# Designing a minibinder against a 4Fe-4S ferredoxin-type domain

The target was a 4Fe-4S ferredoxin-type domain-containing protein from the Terrabacteria group. The site spanned strands, helices and adjoining loops, and the binder was a 93-residue miniprotein.

Target sequence: MPKRFKVVINQEHCKSCGVCITFCPRQVLGVSEMRNSAGFQPVEAQKPDECTGCTQCAIMCPDACIEVYRVTVTEHPVAAEESVKR

Starting binder: PYEPEFRVDGDHINIVIEEELEEDSYIRMVAMFMGMSDREARRRIRRDSRLRRLFNRIIRLYRRARRNNGRISRRDWMRLRMHDMLFHMRLQQ

Predicted complex (target, then binder):
């Protein structure tokens, strides 16, 4: 089965430190244009299809805001699946 | 359907640990990050005793988490994070 992964960020707790962006070898993550209630511009997945599931972003996030999911949908190997964001 | 993931859970953190998240998988991540081949990344680690020591500690923690279905204690997570950060810092010297 081809492996697909999805990175999910708790944007309310993100303080936009950028560590996860630095440690992503596929440049999946970037700063969003939104602002959370604390005034920070949280990180978002901008190239979700590039994620290899290495978990470096989740490990390195000082606020533990990041989750990594393995997606097992066998019929949807292309384009980010909107349904996996929960 | 979705598989278990990395997240913080009070005293434990759930991480996705693939069987490929072993020595070879970490080396591939290093190679991709530095823009070099897997062989060159492995050689770089082999030649530097500090990188080698950190690498071994990182791999041991990943394997422990894999044995526990991707669940790692907060203490082990902080150690993994520290070793991983030190590894990257040394790698760029």
């Amino acid at each position: 089965m081809p492996k697909r992964f999805k990175v999910v960020i708790n944007q309310e707790h993100c303080k936009s430190c950028g560590v996860c962006i630095t440690f992503c070898p596929r440049q999946v993550l970037g700063v969003s244009e939104m602002r959370n209630s604390a005034g920070f511009q949280p990180v978002e997945a901008q190239k979700p299809d590039e994620c290899t599931g290495c978990t470096q972003c989740a490990i390195m996030c000082p606020d533990a805001c990041i989750e990594v999911y393995r997606v097992t949908v066998t019929e949807h190997p292309v384009a980010a699946e909107e349904s996996v964001k929960r | 359907p979705y598989e278990p993931e990395f997240r913080v859970d009070g005293d434990h953190i759930n991480i996705v640990i693939e069987e490929e998240l072993e020595e070879d998988s970490y080396i591939r991540m290093v190679a991709m990050f530095m823009g070099m081949s897997d062989r060159e990344a492995r050689r770089r680690i082999r030649r530097d005793s500090r990188l080698r020591r950190l690498f071994n500690r990182i791999i041991r923690l990943y394997r422990r988490a894999r044995r526990n279905n991707g669940r790692i204690s907060r203490r082990d997570w902080m150690r993994l994070r520290m070793h991983d950060m030190l590894f990257h810092m040394r790698l760029q010297q």

All structures and outcomes here were computed, and none was confirmed by experiment.

## 1. Glutamate 5 to leucine, tryptophan 77 to histidine

Together these changes were predicted to improve binding. In the binder's first strand, Leu5 kept glutamate's packing against target Val68 and Tyr69, reached Phe5 and formed a backbone hydrogen bond with Val68. Leucine plausibly suited these hydrophobic neighbours better than a charge did. In the fourth helix, His77 retained tryptophan's hydrogen bond to the target's Ile59 backbone. Neither change was tested alone, and both were carried forward.

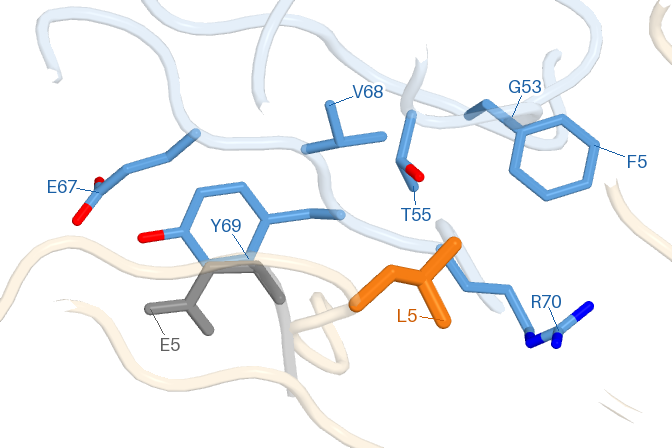
Glutamate 5 to leucine near target Phe5, Val68 and Tyr69, with the old side chain gray, the new one orange and target residues blue. In every panel, a dashed line is a polar contact in that particular model; the text follows the consensus of the predictions, so the two can differ.

## 2. Glutamate 3 to tyrosine, glutamate 18 to tryptophan

The modelled interface was about as good as in the best design so far. Tyr3 preserved the backbone hydrogen bond with target Arg70 and packed against Arg70 and Thr72. Trp18, in a loop, only grazed Arg70, where glutamate had made a salt bridge. Gain and loss may have cancelled, and neither change was kept.

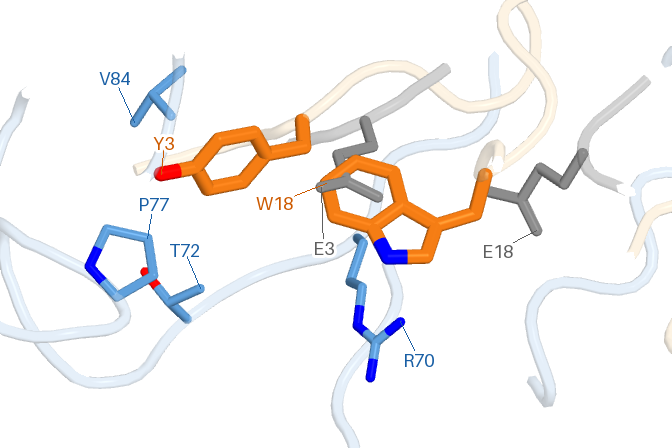
Glutamate 3 to tyrosine and glutamate 18 to tryptophan, with target Arg70 and Thr72.

## 3. Phenylalanine 33 to methionine, leucine 80 to aspartate

Predicted binding hardly changed, and the pair was dropped. Phe33, in the first helix, had rested against target Phe23, Pro25 and Gln56, whereas methionine met Thr22. In the fourth helix, Asp80 lost leucine's contact with target Ile59. The binder also shifted, and new packing elsewhere perhaps compensated.

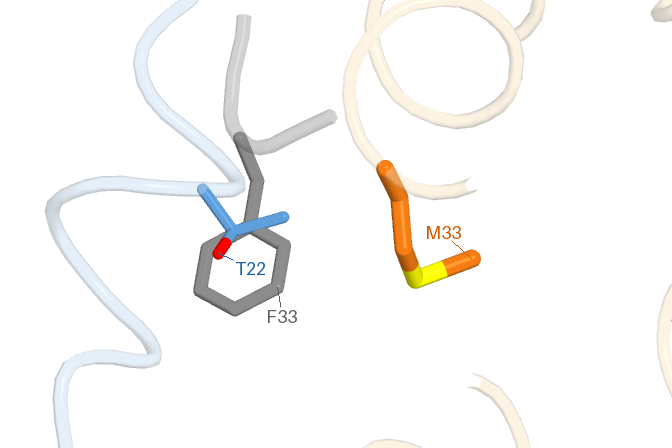
Phenylalanine 33 to methionine near target Thr22, with the old binder overlaid on the new pose.

## 4. Leucine 5 to aspartate, histidine 77 to tyrosine

The modelled interface deteriorated sharply, so both changes were discarded. The binder could not be placed reliably, leaving the new contacts unknown. Aspartate may have been costly beside target Phe5 and Val68, or tyrosine may have disrupted the hydrogen bond to the Ile59 backbone.

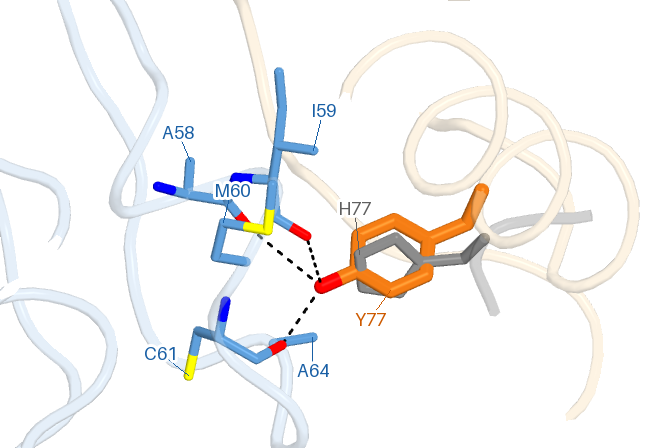
Histidine 77 to tyrosine near target Ala58, Ile59 and Met60.

## 5. Glutamate 18 to proline

This change left predicted binding essentially level and was not adopted. Proline gave up the salt bridge to target Arg70 and made no consistent contact of its own. As variant 2 had suggested, that bridge seemed dispensable in this design.

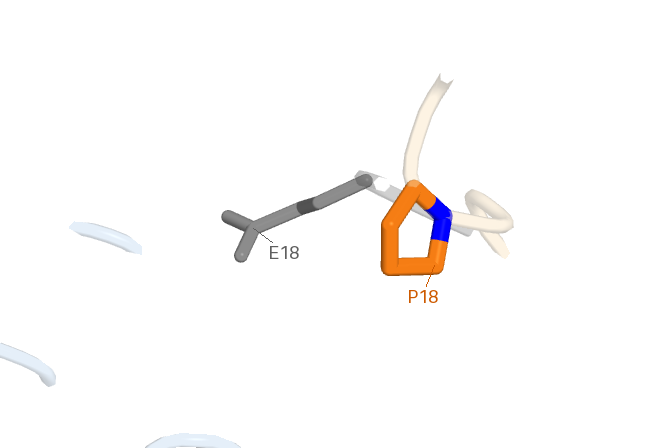
Glutamate 18 to proline, with the old binder overlaid on the new pose and no target residue close enough to show.

## 6. Arginine 81 to methionine

The modelled interface held steady. Methionine lost arginine's hydrogen bond to the target's Met60 backbone but still packed against Met60 and Pro62. A long, flexible side chain therefore seemed to matter more than charge at this fourth-helix position. Arginine stayed.

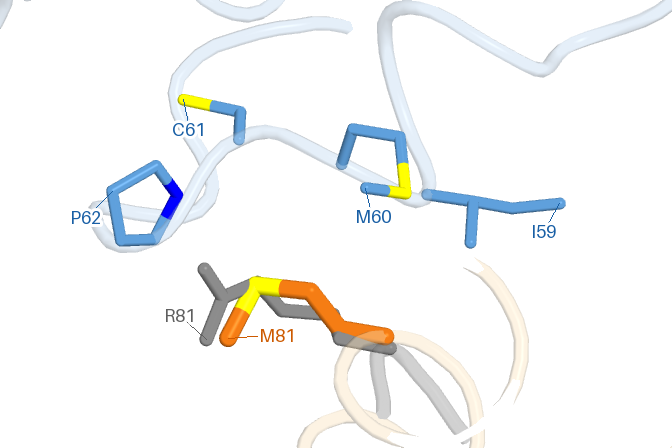
Arginine 81 to methionine beside target Met60 and Pro62.

## 7. Valine 8 to leucine, phenylalanine 33 to histidine

This pair was predicted to impair binding and was set aside. In the first strand, Leu8 still touched target Ala64 but lost valine's packing and backbone hydrogen bond with Glu67. His33 kept target Phe23 and Pro25 but lost Gln56. Valine's preference for strands may have mattered, although either change could have been responsible.

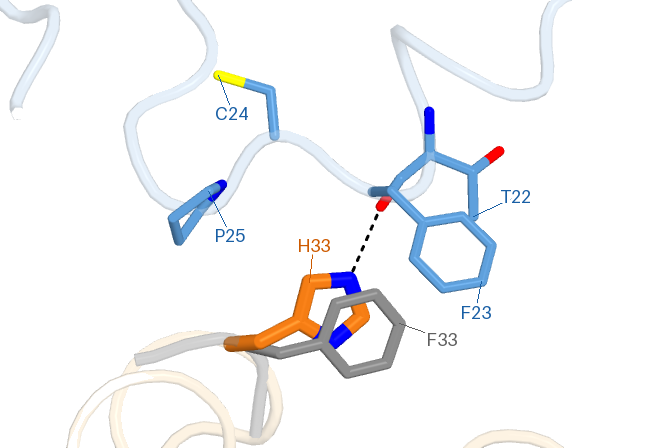
Phenylalanine 33 to histidine near target Phe23 and Pro25, with the old binder overlaid on the new pose.

## 8. Glutamate 3 to lysine, phenylalanine 33 to asparagine

The modelled interface improved, making this the best design so far. Lys3 kept the backbone hydrogen bond with target Arg70 and packed against it, despite their like charges. The smaller Asn33 stayed on target Pro25, exchanging Phe23 and Gln56 for Cys54. These contacts did not clearly explain the gain, and neither change could be credited alone.

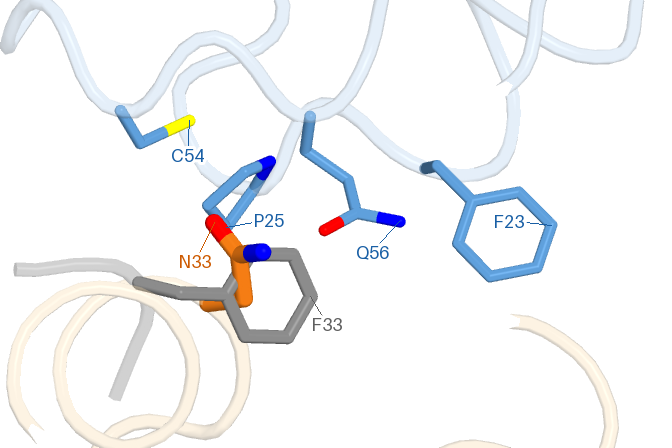
Phenylalanine 33 to asparagine among target Phe23, Pro25, Cys54 and Gln56.

## 9. Proline 4 to glycine, arginine 74 to lysine

The variant was predicted to impair binding and went no further. Pro4 had packed against target Tyr69, while glycine only brushed Val68 and Tyr69. In the fourth helix, Lys74 lost arginine's faint contact with target Pro62. Lost packing and a floppier first strand were plausible causes, though glycine was not tested alone.

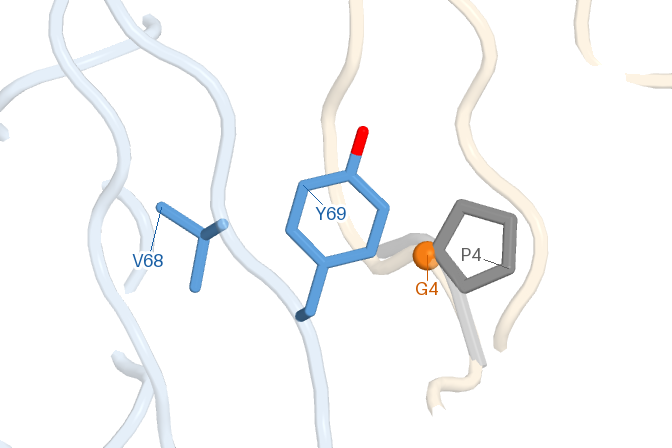
Proline 4 to glycine beside target Val68 and Tyr69.

## 10. Isoleucine 13 to valine, glutamate 18 to arginine

These changes were predicted to impair binding severely, and neither was retained. Val13, in the second strand, lost a marginal contact with target Ala64. Arg18 replaced the salt bridge to target Arg70 with a nearby positive charge. Since losing the bridge had been tolerated earlier, repulsion was a likelier explanation, perhaps compounded by binder Lys3. A contribution from valine remained possible.

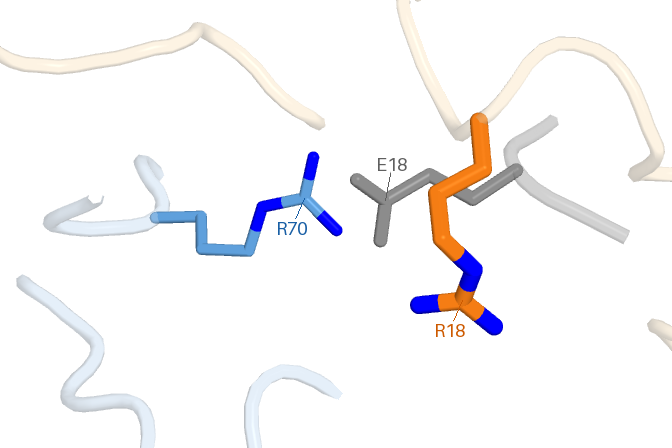
Glutamate 18 to arginine near target Arg70.

## 11. Histidine 77 to arginine, arginine 81 to lysine

A large deterioration of the modelled interface followed, and the pair was rejected. The original residues had hydrogen-bonded to the backbone of target Ile59 and Met60, but the variant had no trustworthy placement. Methionine had been tolerated at 81, which cast some suspicion on Arg77 without clearing lysine.

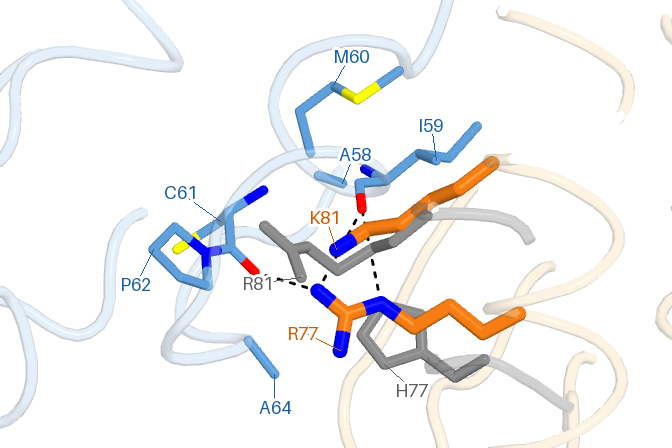
Histidine 77 to arginine and arginine 81 to lysine, near target Ile59, Met60 and Pro62.

## 12. Valine 16 to glutamate

This single change was predicted to improve binding. Valine, in a binder loop, had made no lasting target contact, whereas glutamate formed a salt bridge with target Arg70. Binder Leu5 also gained packing against target Gly53, and binder Met78 against Pro62. The complementary charge probably helped, and this became the best design so far.

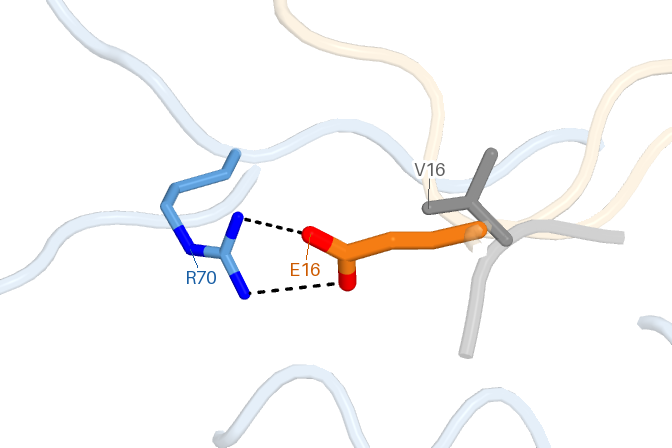
Valine 16 to glutamate near target Arg70.

## 13. Arginine 39 to glutamate

Predicted binding was effectively unchanged. Neither side chain at this second-helix position made consistent contact with the target, so the charge reversal apparently had little to act on. It was not kept.

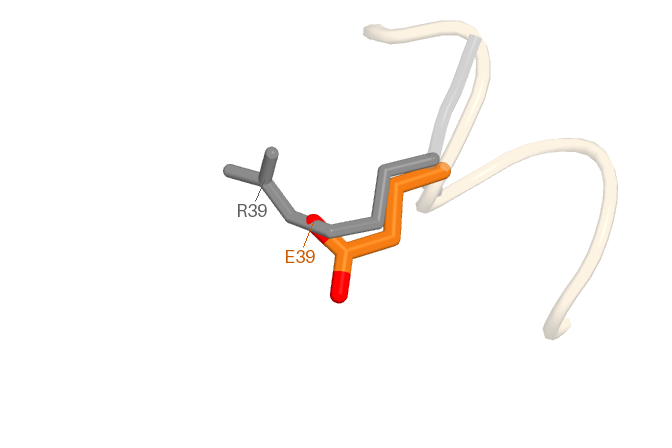
Arginine 39 to glutamate, with no target residue near enough to show.

## 14. Lysine 3 to glutamate, glutamate 20 to tyrosine

The modelled interface deteriorated, and both changes were left behind. Glu3 formed a salt bridge with target Arg70. Tyr20, at a previously unengaged loop position, hydrogen-bonded to the target's Gly53 backbone and packed against Thr55. However, binder Glu16 lost its bridge to Arg70, and binder Leu5 and His77 lost packing. The two glutamates may have competed for the same arginine.

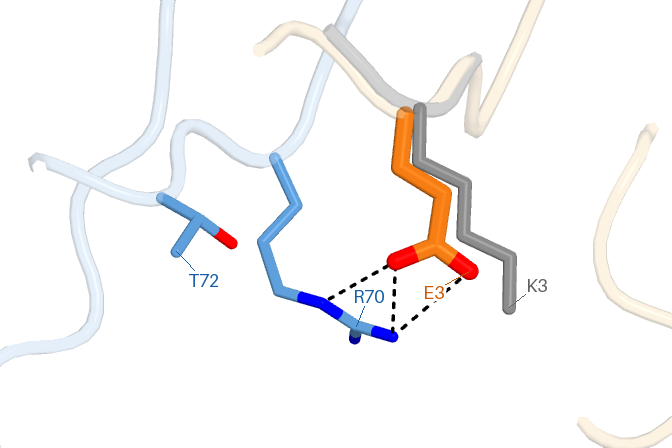
Lysine 3 to glutamate beside target Arg70 and Thr72.

## 15. Lysine 3 to glutamate, aspartate 84 to histidine

This combination was predicted to impair binding greatly and was discarded. Again Glu3 bridged to target Arg70 while binder Glu16 let go. In the fourth helix, His84 retained aspartate's hydrogen bond to target Gln56 and contact with Met60, adding packing against Phe23 and Gln56. Binder Asn33 and His77 lost contacts, so the local gains may have come at the expense of the wider fit.

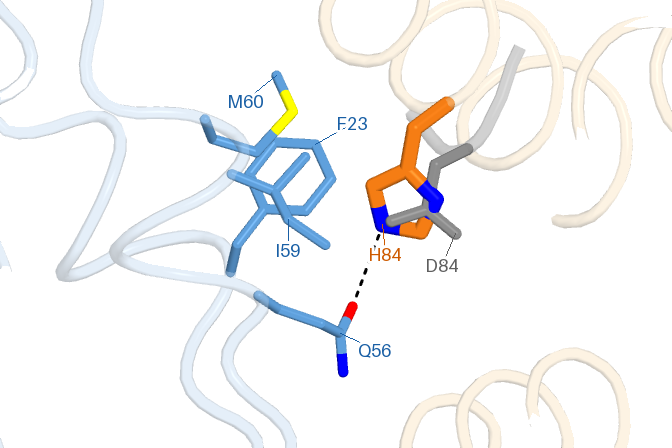
Aspartate 84 to histidine among target Phe23, Gln56, Ile59 and Met60.

## 16. Aspartate 84 to histidine

On its own, this change made the modelled interface deteriorate, so aspartate stayed. His84 kept the hydrogen bond to target Gln56 and packed more widely, reaching Phe23 and Ile59. Yet binder Glu16 lost its salt bridge and Leu5 lost target Gly53, suggesting that the bulkier ring disturbed the fit elsewhere. The larger drop in variant 15 implied that Glu3 had added a penalty there.

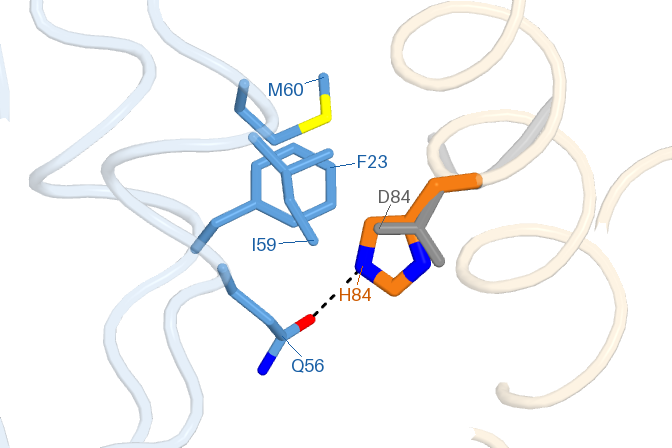
Aspartate 84 to histidine, shown with target Phe23, Gln56, Ile59 and Met60.

## 17. Phenylalanine 6 to tyrosine, arginine 81 to isoleucine

The modelled interface deteriorated drastically, with no dependable binding position, and neither change was kept. Phe6, in the first strand, had packed against target Thr55, Ala58 and Ile59, where an added hydroxyl might have been crowded. Branched isoleucine might also have lacked arginine's reach toward target Met60 and Pro62. The two effects could not be separated.

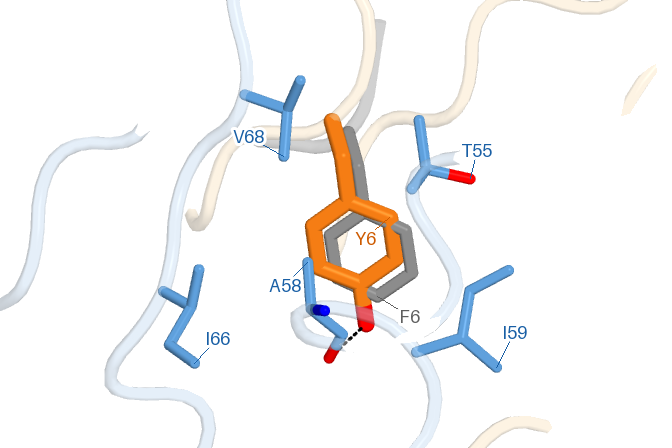
Phenylalanine 6 to tyrosine near target Thr55, Ala58 and Ile59.

## The final design and what the predictions favor

The overall best was variant 12, carrying Lys3, Leu5, Glu16, Asn33 and His77. Its interface was modelled with confidence, and it was predicted to bind far better than the starting design.

Final binder: PYKPLFRVDGDHINIEIEEELEEDSYIRMVAMNMGMSDREARRRIRRDSRLRRLFNRIIRLYRRARRNNGRISRRDHMRLRMHDMLFHMRLQQ

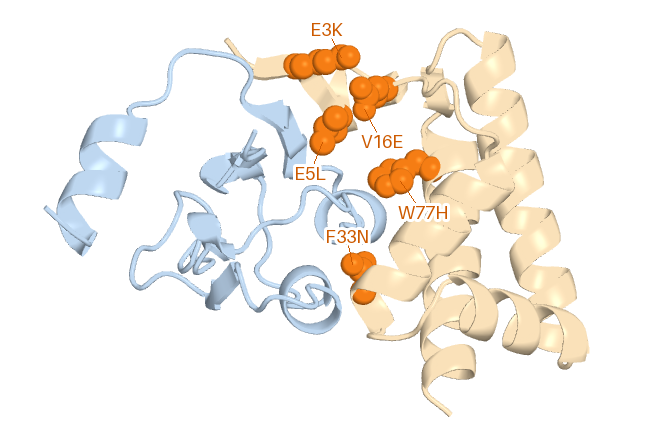
The final complex, with the target pale blue, the binder pale orange and side chains that differ from the start shown as orange spheres.

The predictions favored a binder strand paired through its backbone with target Glu67, Val68, Arg70 and Thr72. Along it, binder Pro4, Leu5, Phe6 and Val8 supplied hydrophobic packing. Beside target Arg70, they favored an acid at binder position 16, with lysine rather than a competing glutamate at 3.

Around target Gln56, Ile59, Met60 and Pro62, the preferred binder helix offered a hydrogen-bonding histidine at 77, a long side chain at 81 and a small aspartate at 84. Binder position 33 did not need an aromatic ring, since asparagine served against target Pro25 and Cys54.

The clearest change to avoid was histidine at binder position 84. Aspartate at 5, arginine at 18, glycine at 4 and replacements for Phe6, Val8 or His77 were also suspect, although each was tested only alongside another change.